The target is an integrase from Pseudomonadota, with this sequence: MIRFGPHIRLTRRETERFKLITDLEPVGIRTLADLDAYIAQCKAHYWGVSRDTQFLHWLIDREYQKCRSAA

The starting antibody Fv, numbered sequentially along each chain, is: VH: EVQLVESGGGLVKPGGSLRLSCAASGFTFSSSEMHWVRQTPEKRLEWVATIDWDDDEKYFPDSVKGRFTISRDNAKNSLYLQMNSLRAEDTAVYYCARPTGFDSSDVSYTDGVWGQGTTVTVSS VL: DIVMTQTPLSLSVTPGQPASISCKSSQRVDDSFGNSYLNWYLQKPGQSPQLLIYYVSNRASGVPDRFSGSGSGTDFTLKISRVEAEDVGVYYCMQNYLFRLTFGGGTKVEIK

The predicted pose of the binder on its target:
């Protein structure tokens, strides 16, 4: 993820990975708060407690952490 | 049976380099997140590196960042740790590990396997 | 990063008596379903660490039922209901939430 002071921009690869995982394209992501809201939207869209839902949430959290750990 | 076998440890002088290897068997290595963990002479366990199932996704603590590199060869079921600019504080037993969790295909693993370890000694 | 604080540093236990080991994390290590990624390992003398407990309270395959784990949030406990000679070694808690691993400082368990 690219940082510009208090603002961010997802790379094309990061956008494509989130879309691949969630089938929901991250649009208008300009701050960490926007990214957090997108993550919350994805998790609300894929509600429930099934094994598949839990794995999907784990993939989402993992991808979020990768974005945060990128230099 | 899941097995991890480390090799490549030895005695090296400060500033030197070593390459550790880990041979994996009994699971789908190419789908698995893999780690290196070291145990110091004081018996502290320290995370050293993580590689995702994607070779471009590699993570390190600040203590080794820029000095160590992790890599994998999925065709050989092998994990590697390249250690450069070694310091006395890098002296440890180095383990490769697949902790509990999920792989990229939603296979859950609950065995938390570590290898037997390989010893690295950094001394004048 | 997440700091794991483990107490006590050592235990000297009479055979057949219980033992209890505490592990506290500096922040939560759970997912949005409340699963805590907290594990316990035993390193017997001359061996590599072996998994005892995963997800707080689940015993790994072949682990006797005298071992039990509990806790939530940031506070976790390993209990041994009756310590046996084969239980000697160093016990570690470990969190593996996502791809970063952090470990407690270890608790040495000895028979007195």
């Amino acid at each position: 993820m690219i940082r510009f002071g208090p603002h961010i921009r997802l790379t094309r690869r990061e956008t494509e990975r989130f879309k691949l995982i969630t089938d929901l394209e991250p649009v208008g992501i300009r701050t960490l708060a926007d990214l957090d809201a997108y993550i919350a939207q994805c998790k609300a869209h894929y509600w429930g407690v099934s094994r598949d839902t839990q794995f999907l949430h784990w993939l989402i959290d993992r991808e979020y952490q990768k974005c945060r750990s990128a230099a | 049976e899941v097995q991890l076998v480390e090799s490549g440890g030895g005695l090296v002088k400060p500033g030197g380099s070593l390459r550790l290897s880990c041979a994996a068997s009994g699971f789908t290595f190419s789908s698995s997140e893999m780690h290196w963990v070291r145990q110091t002479p004081e018996k502290r366990l320290e995370w050293v590196a993580t590689i995702d199932w994607d070779d471009d996704e590699k993570y390190f603590p600040d203590s080794v960042k820029g000095r160590f590199t992790i890599s994998r060869d999925n065709a050989k079921n092998s994990l590697y740790l390249q250690m450069n600019s070694l310091r006395a504080e890098d002296t440890a037993v180095y383990y490769c590990a697949r902790p509990t969790g999920f792989d990229s295909s939603d296979v859950s693993y609950t065995d938390g396997v570590w290898g037997q370890g390989t010893t690295v000694t950094v001394s004048s | 990063d997440i700091v794991m604080t483990q107490t006590p540093l050592s235990l000297s236990v009479t055979p057949g008596q219980p033992a209890s080991i505490s592990c506290k994390s500096s922040q939560r290590v759970d997912d949005s379903f409340g699963n805590s990624y907290l594990n316990w390992y035993l390193q017997k003398p001359g061996q590599s660490p072996q998994l005892l407990i995963y997800y707080v309270s689940n015993r790994a395959s072949g682990v006797p039922d005298r071992f039990s784990g509990s806790g939530s949030g940031t506070d976790f406990t390993l209990k041994i209901s009756r310590v046996e000679a084969e239980d000697v070694g160093v016990y570690y808690c470990m969190q593996n939430y996502l791809f970063r691993l952090t470990f407690g400082g270890g608790t040495k368990v000895e028979i007195k």

All structures and binding effects described here are computed, not measured.

The first design carries VL F33N/L98Q/F99T. Against the starting design, which is the current lead, it is predicted to lose heavily on affinity. VL F33 lies against target V49, T53, Q54 and H57, while VL L98 and F99 in CDR-L3 together cover target D61, R62, Q65 and K66. The variant has no reliable pose. Polar side chains probably cannot replace this hydrophobic packing, though no single mutation can be blamed.

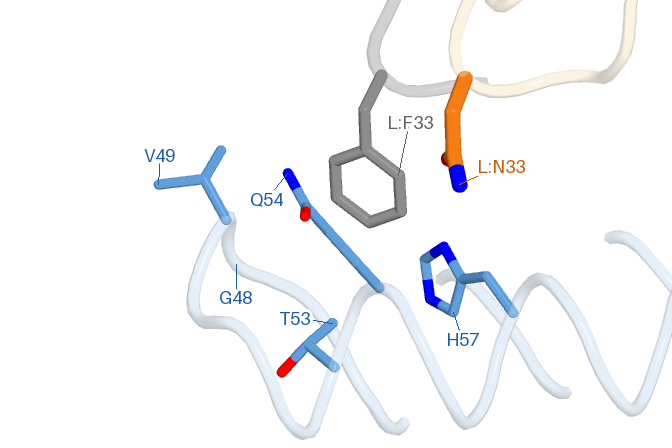
VL F33N, with the old side chain gray, the new one orange, and target residues including V49, T53, Q54 and H57 blue. The close-ups each come from a single predicted structure, whose polar contacts are dashed; the text follows the consensus of the predictions, so the two can differ.

VH F102V with VL F33L brings a large predicted loss in complex formation. VH F102 in CDR-H3 rests on target R51, F55 and W58, and VL F33 in CDR-L1 covers the neighboring patch. The model cannot place the variant with confidence. Both replacements are still hydrophobic, which suggests that at least one site needs the size or flat face of an aromatic ring.

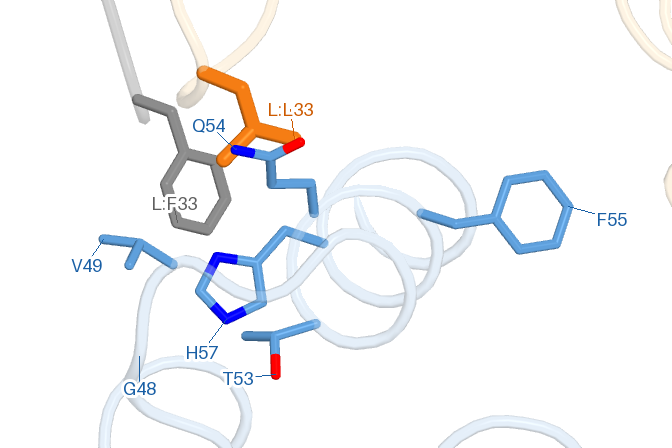
VL F33L beside target V49, T53, Q54, F55 and H57.

In this model, VH Y59S/S108D appears to leave the Fv no better or worse at binding. VH S59 gives up the tyrosine's contact with target S69, and VH 108 only grazes target R51, whether as serine or aspartate. The salt bridge from VH D54 to target R13 also disappears. These contacts seem dispensable, and the current lead stays.

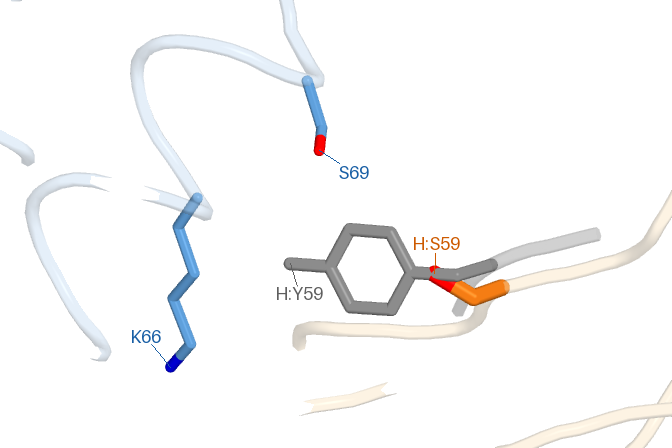
VH Y59S near target K66 and S69.

Against the current lead, the VH D52E/Y59I variant roughly ties on predicted affinity. The longer VH E52 keeps the salt bridges to target R62 and K66 and reaches target R17, but it also approaches the like charge of target E63. VH I59 loses target S69, and VH W53, D54 and D106 give up contacts too. Gains and costs may cancel, and neither mutation is kept.

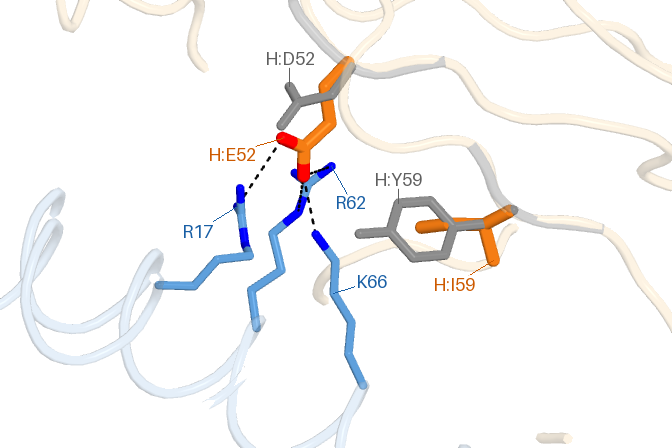
VH D52E/Y59I with target R17, R62 and K66, the old binder overlaid on the new pose.

For VH D52Y/W53G/D106W, the computed consequence for complex formation is a loss. The mutations remove the acids that pair VH 52 with target R62 and K66 and VH 106 with target R51, along with the ring that lies on target W58 and R62. No dependable pose emerges, so lost charge pairing and packing are only a likely explanation.

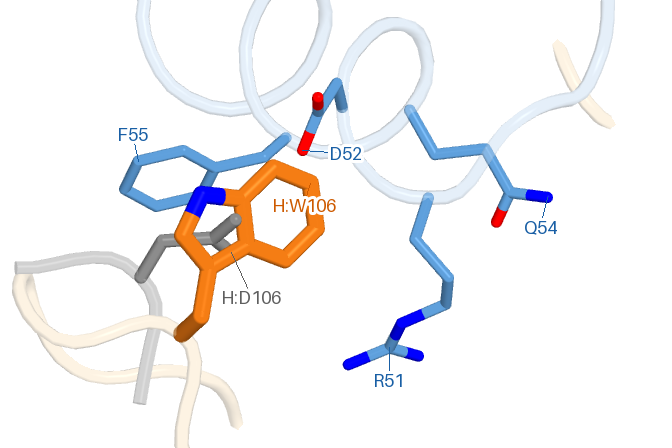
VH D106W beside target R51, D52, Q54 and F55.

In this model, VH V107L with VL F99Y appears to make binding worse. VH V107 only brushes target R51, whereas VL F99 sits against target Q65 and K66. The added bulk or hydroxyl may fit poorly, but the variant's pose is too uncertain to explain why such conservative changes hurt.

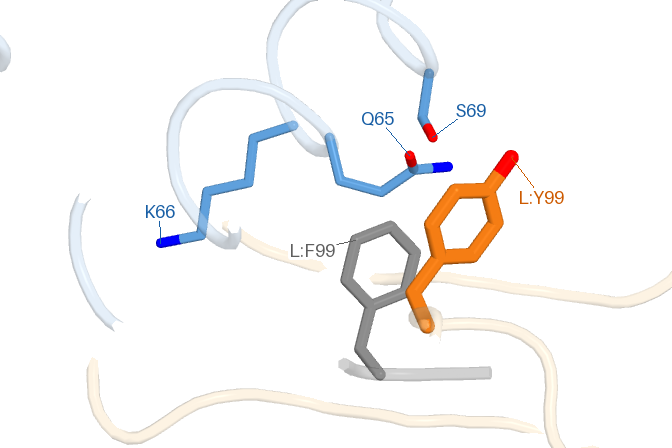
VL F99Y with target Q65, K66 and S69, the variant overlaid on the earlier pose.

Against the current lead, VH Y59Q/S104I loses by a wide margin on predicted affinity. VH Y59 contacts target S69, VH S104 skims target F55, and the variant cannot be placed reliably. Since designs with serine or isoleucine at VH 59 hold level, the branched isoleucine at VH 104 is the likelier cause, although it is not tested alone.

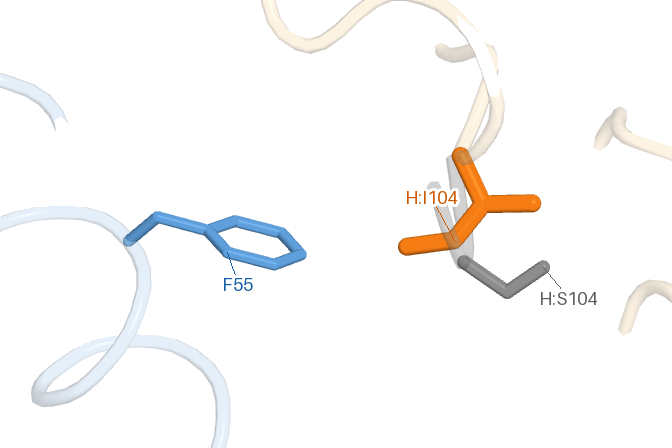
VH S104I next to target F55, the variant overlaid on the earlier pose.

VH E57D with VL Y97H brings a large predicted gain in complex formation and becomes the current lead. VH E57 pairs with target R13 and merely rests against target K66, while the shorter aspartate forms salt bridges with both. VL 97 trades a marginal contact with target D61 for one with Q65. The pose shifts as well: VH F102 picks up target Q54, and VL F33 leaves target T53 and Q54 and reaches D36. The gain comes even though VH E33 loses its salt bridge to target R62 and VL D31 nears the like charge of target D61. Better charge pairing in CDR-H2 and the new seating may both contribute.

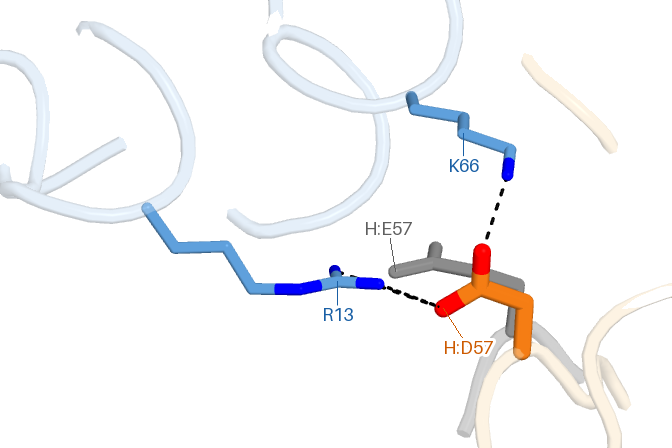
VH E57D with target R13 and K66.

In this model, VH D106S with VL V56A appears to improve binding, and both mutations join the current lead. In the shifted pose, VH D106 makes only a backbone hydrogen bond to target R51, and serine makes no lasting contact. VL 56 in CDR-L2 has no stable contact before or after. Elsewhere, VH E33 regains its salt bridge to target R62. That recovery, or the removal of an acid with no salt-bridge partner, may account for the gain.

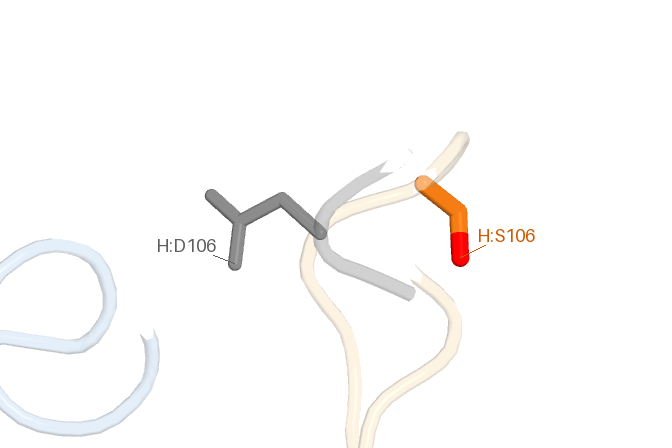
VH D106S, the old binder overlaid on the new pose, with no target residue close enough to draw.

Against the current lead, VH W53Y/S104P with VL H97Y wins on predicted affinity, and this design is carried forward. VH Y53 keeps the contact with target R62 but releases target W58. VH P104 lies on target F55, as the serine does by this stage, and may stiffen CDR-H3. The restored VL Y97 settles against target Q65, which histidine hardly reaches. The reversion suggests that histidine is not needed to sustain the earlier gain.

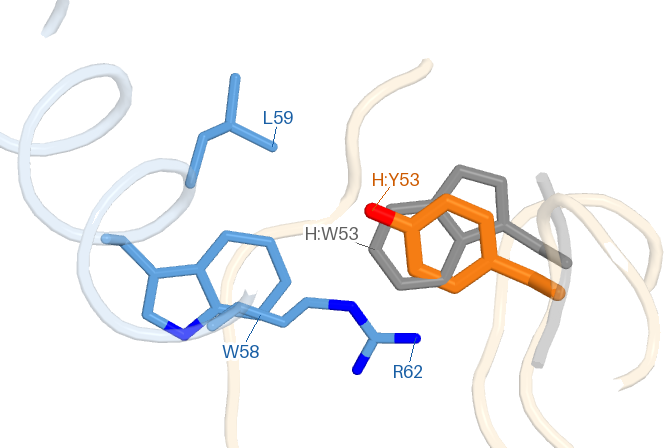
VH W53Y beside target W58, L59 and R62.

For VH Y53T/D54V, the computed effect on complex formation is a large loss. VH D54 in the current lead forms salt bridges with target R17, R62 and K66, which valine cannot do. VH T53 loses the ring's packing on target R62, and VL Y37 loses its hydrogen bond to target Q65. This basic patch probably needs the acid, the ring or both.

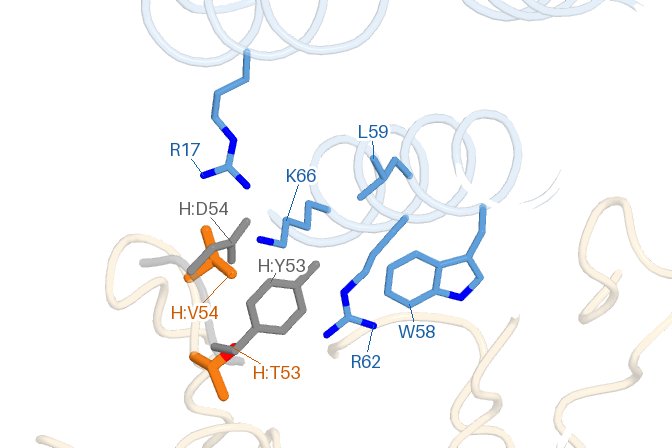
VH Y53T/D54V with target R17, W58, L59, R62 and K66.

In this model, VH G101F/F102Q with VL Y37K appears to leave the Fv far worse at binding. The new VH F101 lies on target W58, but VH Q102 lets go of target Q54, F55 and W58. VL K37 loses the tyrosine's hydrogen bond and packing with target Q65. The pose moves and the CDR-H2 salt bridges rearrange. A ring one position earlier does not seem to make up for these losses.

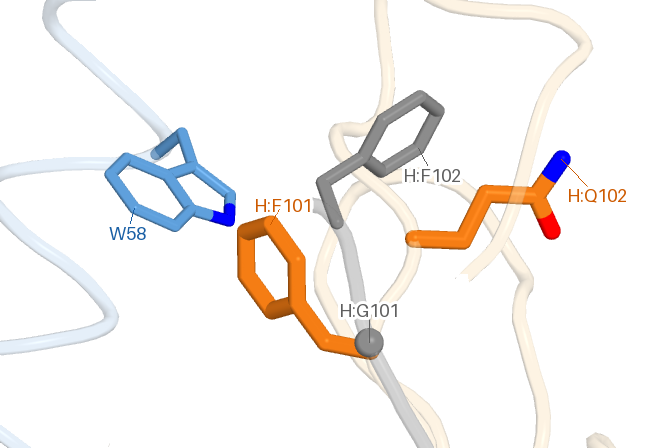
VH G101F/F102Q near target W58, the old binder overlaid on the new pose.

Against the current lead, the VH F102Y/P104W variant loses on predicted affinity. VH Y102 retains target Q54, F55 and W58, and VH W104 keeps target F55 while adding L59, so the contacts do not explain the result. Burying a hydroxyl or giving up proline's rigidity could be the cost.

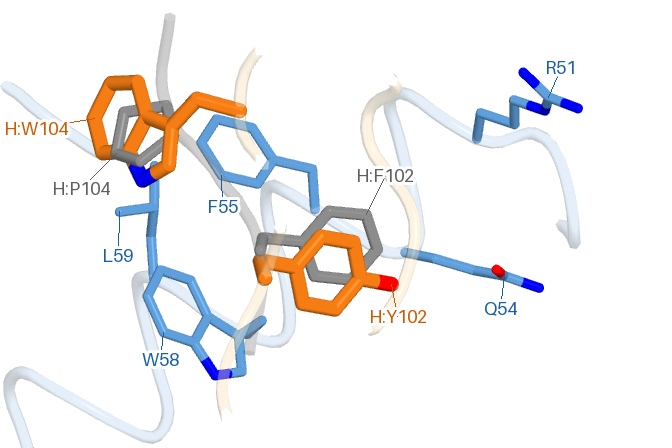
VH F102Y/P104W with target R51, Q54, F55, W58 and L59.

VH Y53H/S106E brings a large predicted loss in complex formation. Histidine keeps little of the tyrosine's contact with target R62, and VH E106 only grazes target R51. Nearby, VH D54 loses its salt bridge to target K66 and VH D55 loses target R13, although VH D57 gains target R17. The smaller, more polar ring may unsettle the acidic loop around it.

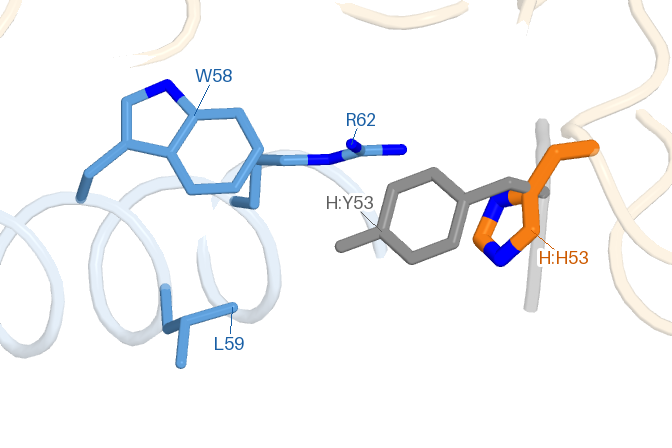
VH Y53H beside target W58, L59 and R62.

In this model, VH Y53Q/F102L/P104F appears to make binding far worse. VH Q53 exchanges packing on target R62 for a hydrogen bond. VH L102 scarcely reaches target W58, while VH F104 takes over target R51, Q54, F55 and W58. The pose shifts, and VH D54 loses its salt bridges to target R17 and K66. Covering the aromatic patch from another position may pull CDR-H2 out of register.

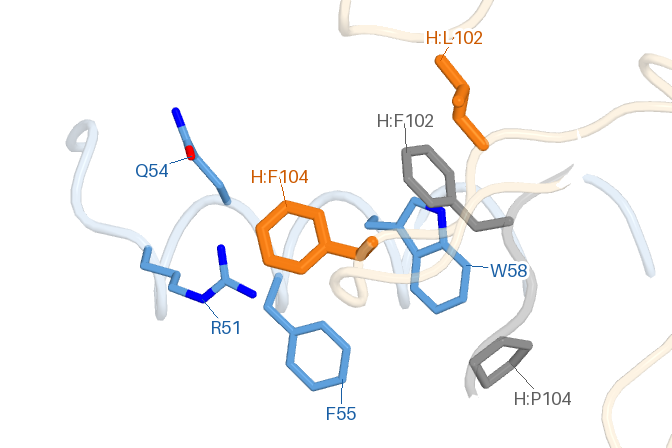
VH F102L/P104F with target R51, Q54, F55 and W58, the old binder overlaid on the new pose.

The best design overall carries VH W53Y/E57D/S104P/D106S and VL V56A. It has a confidently modelled interface and is predicted to bind far better than the start. Its sequence is: VH: EVQLVESGGGLVKPGGSLRLSCAASGFTFSSSEMHWVRQTPEKRLEWVATIDYDDDDKYFPDSVKGRFTISRDNAKNSLYLQMNSLRAEDTAVYYCARPTGFDPSSVSYTDGVWGQGTTVTVSS VL: DIVMTQTPLSLSVTPGQPASISCKSSQRVDDSFGNSYLNWYLQKPGQSPQLLIYYASNRASGVPDRFSGSGSGTDFTLKISRVEAEDVGVYYCMQNYLFRLTFGGGTKVEIK

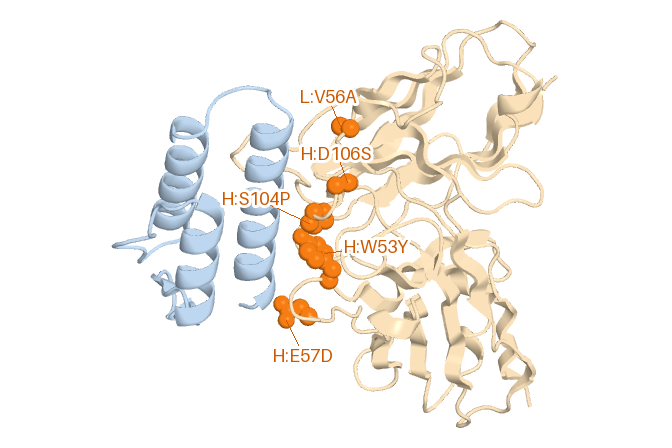
The final complex, with the target pale blue, the binder pale orange, and side chains that differ from the start as orange spheres.

The predictions favor a binder that meets target R13, R17, R62 and K66 with acids, at VH 33, 52, 54 and 55, with aspartate also favored at VH 57. Beside these, VH 53 does best with a large aromatic ring against target R62. The patch of target Q54, F55 and W58 is best served by phenylalanine at VH 102, supported by VH P104 and V107. Around target Q65, the model favors aromatic and hydrophobic packing from VL Y37, Y97, L98 and F99. VL F33 covers target D36, I39 and Y64, and VL N35 hydrogen-bonds to target D61. VH 59 seems to tolerate some change, and VH 106 needs no acid.

The predictions argue against replacing VH F102 or VL F33, shrinking VH 53 below tyrosine, removing CDR-H2 acids, making the VL packing residues more polar, or putting a bulky side chain at VH 104. Because every design combines mutations, each of these preferences is an inference from grouped changes.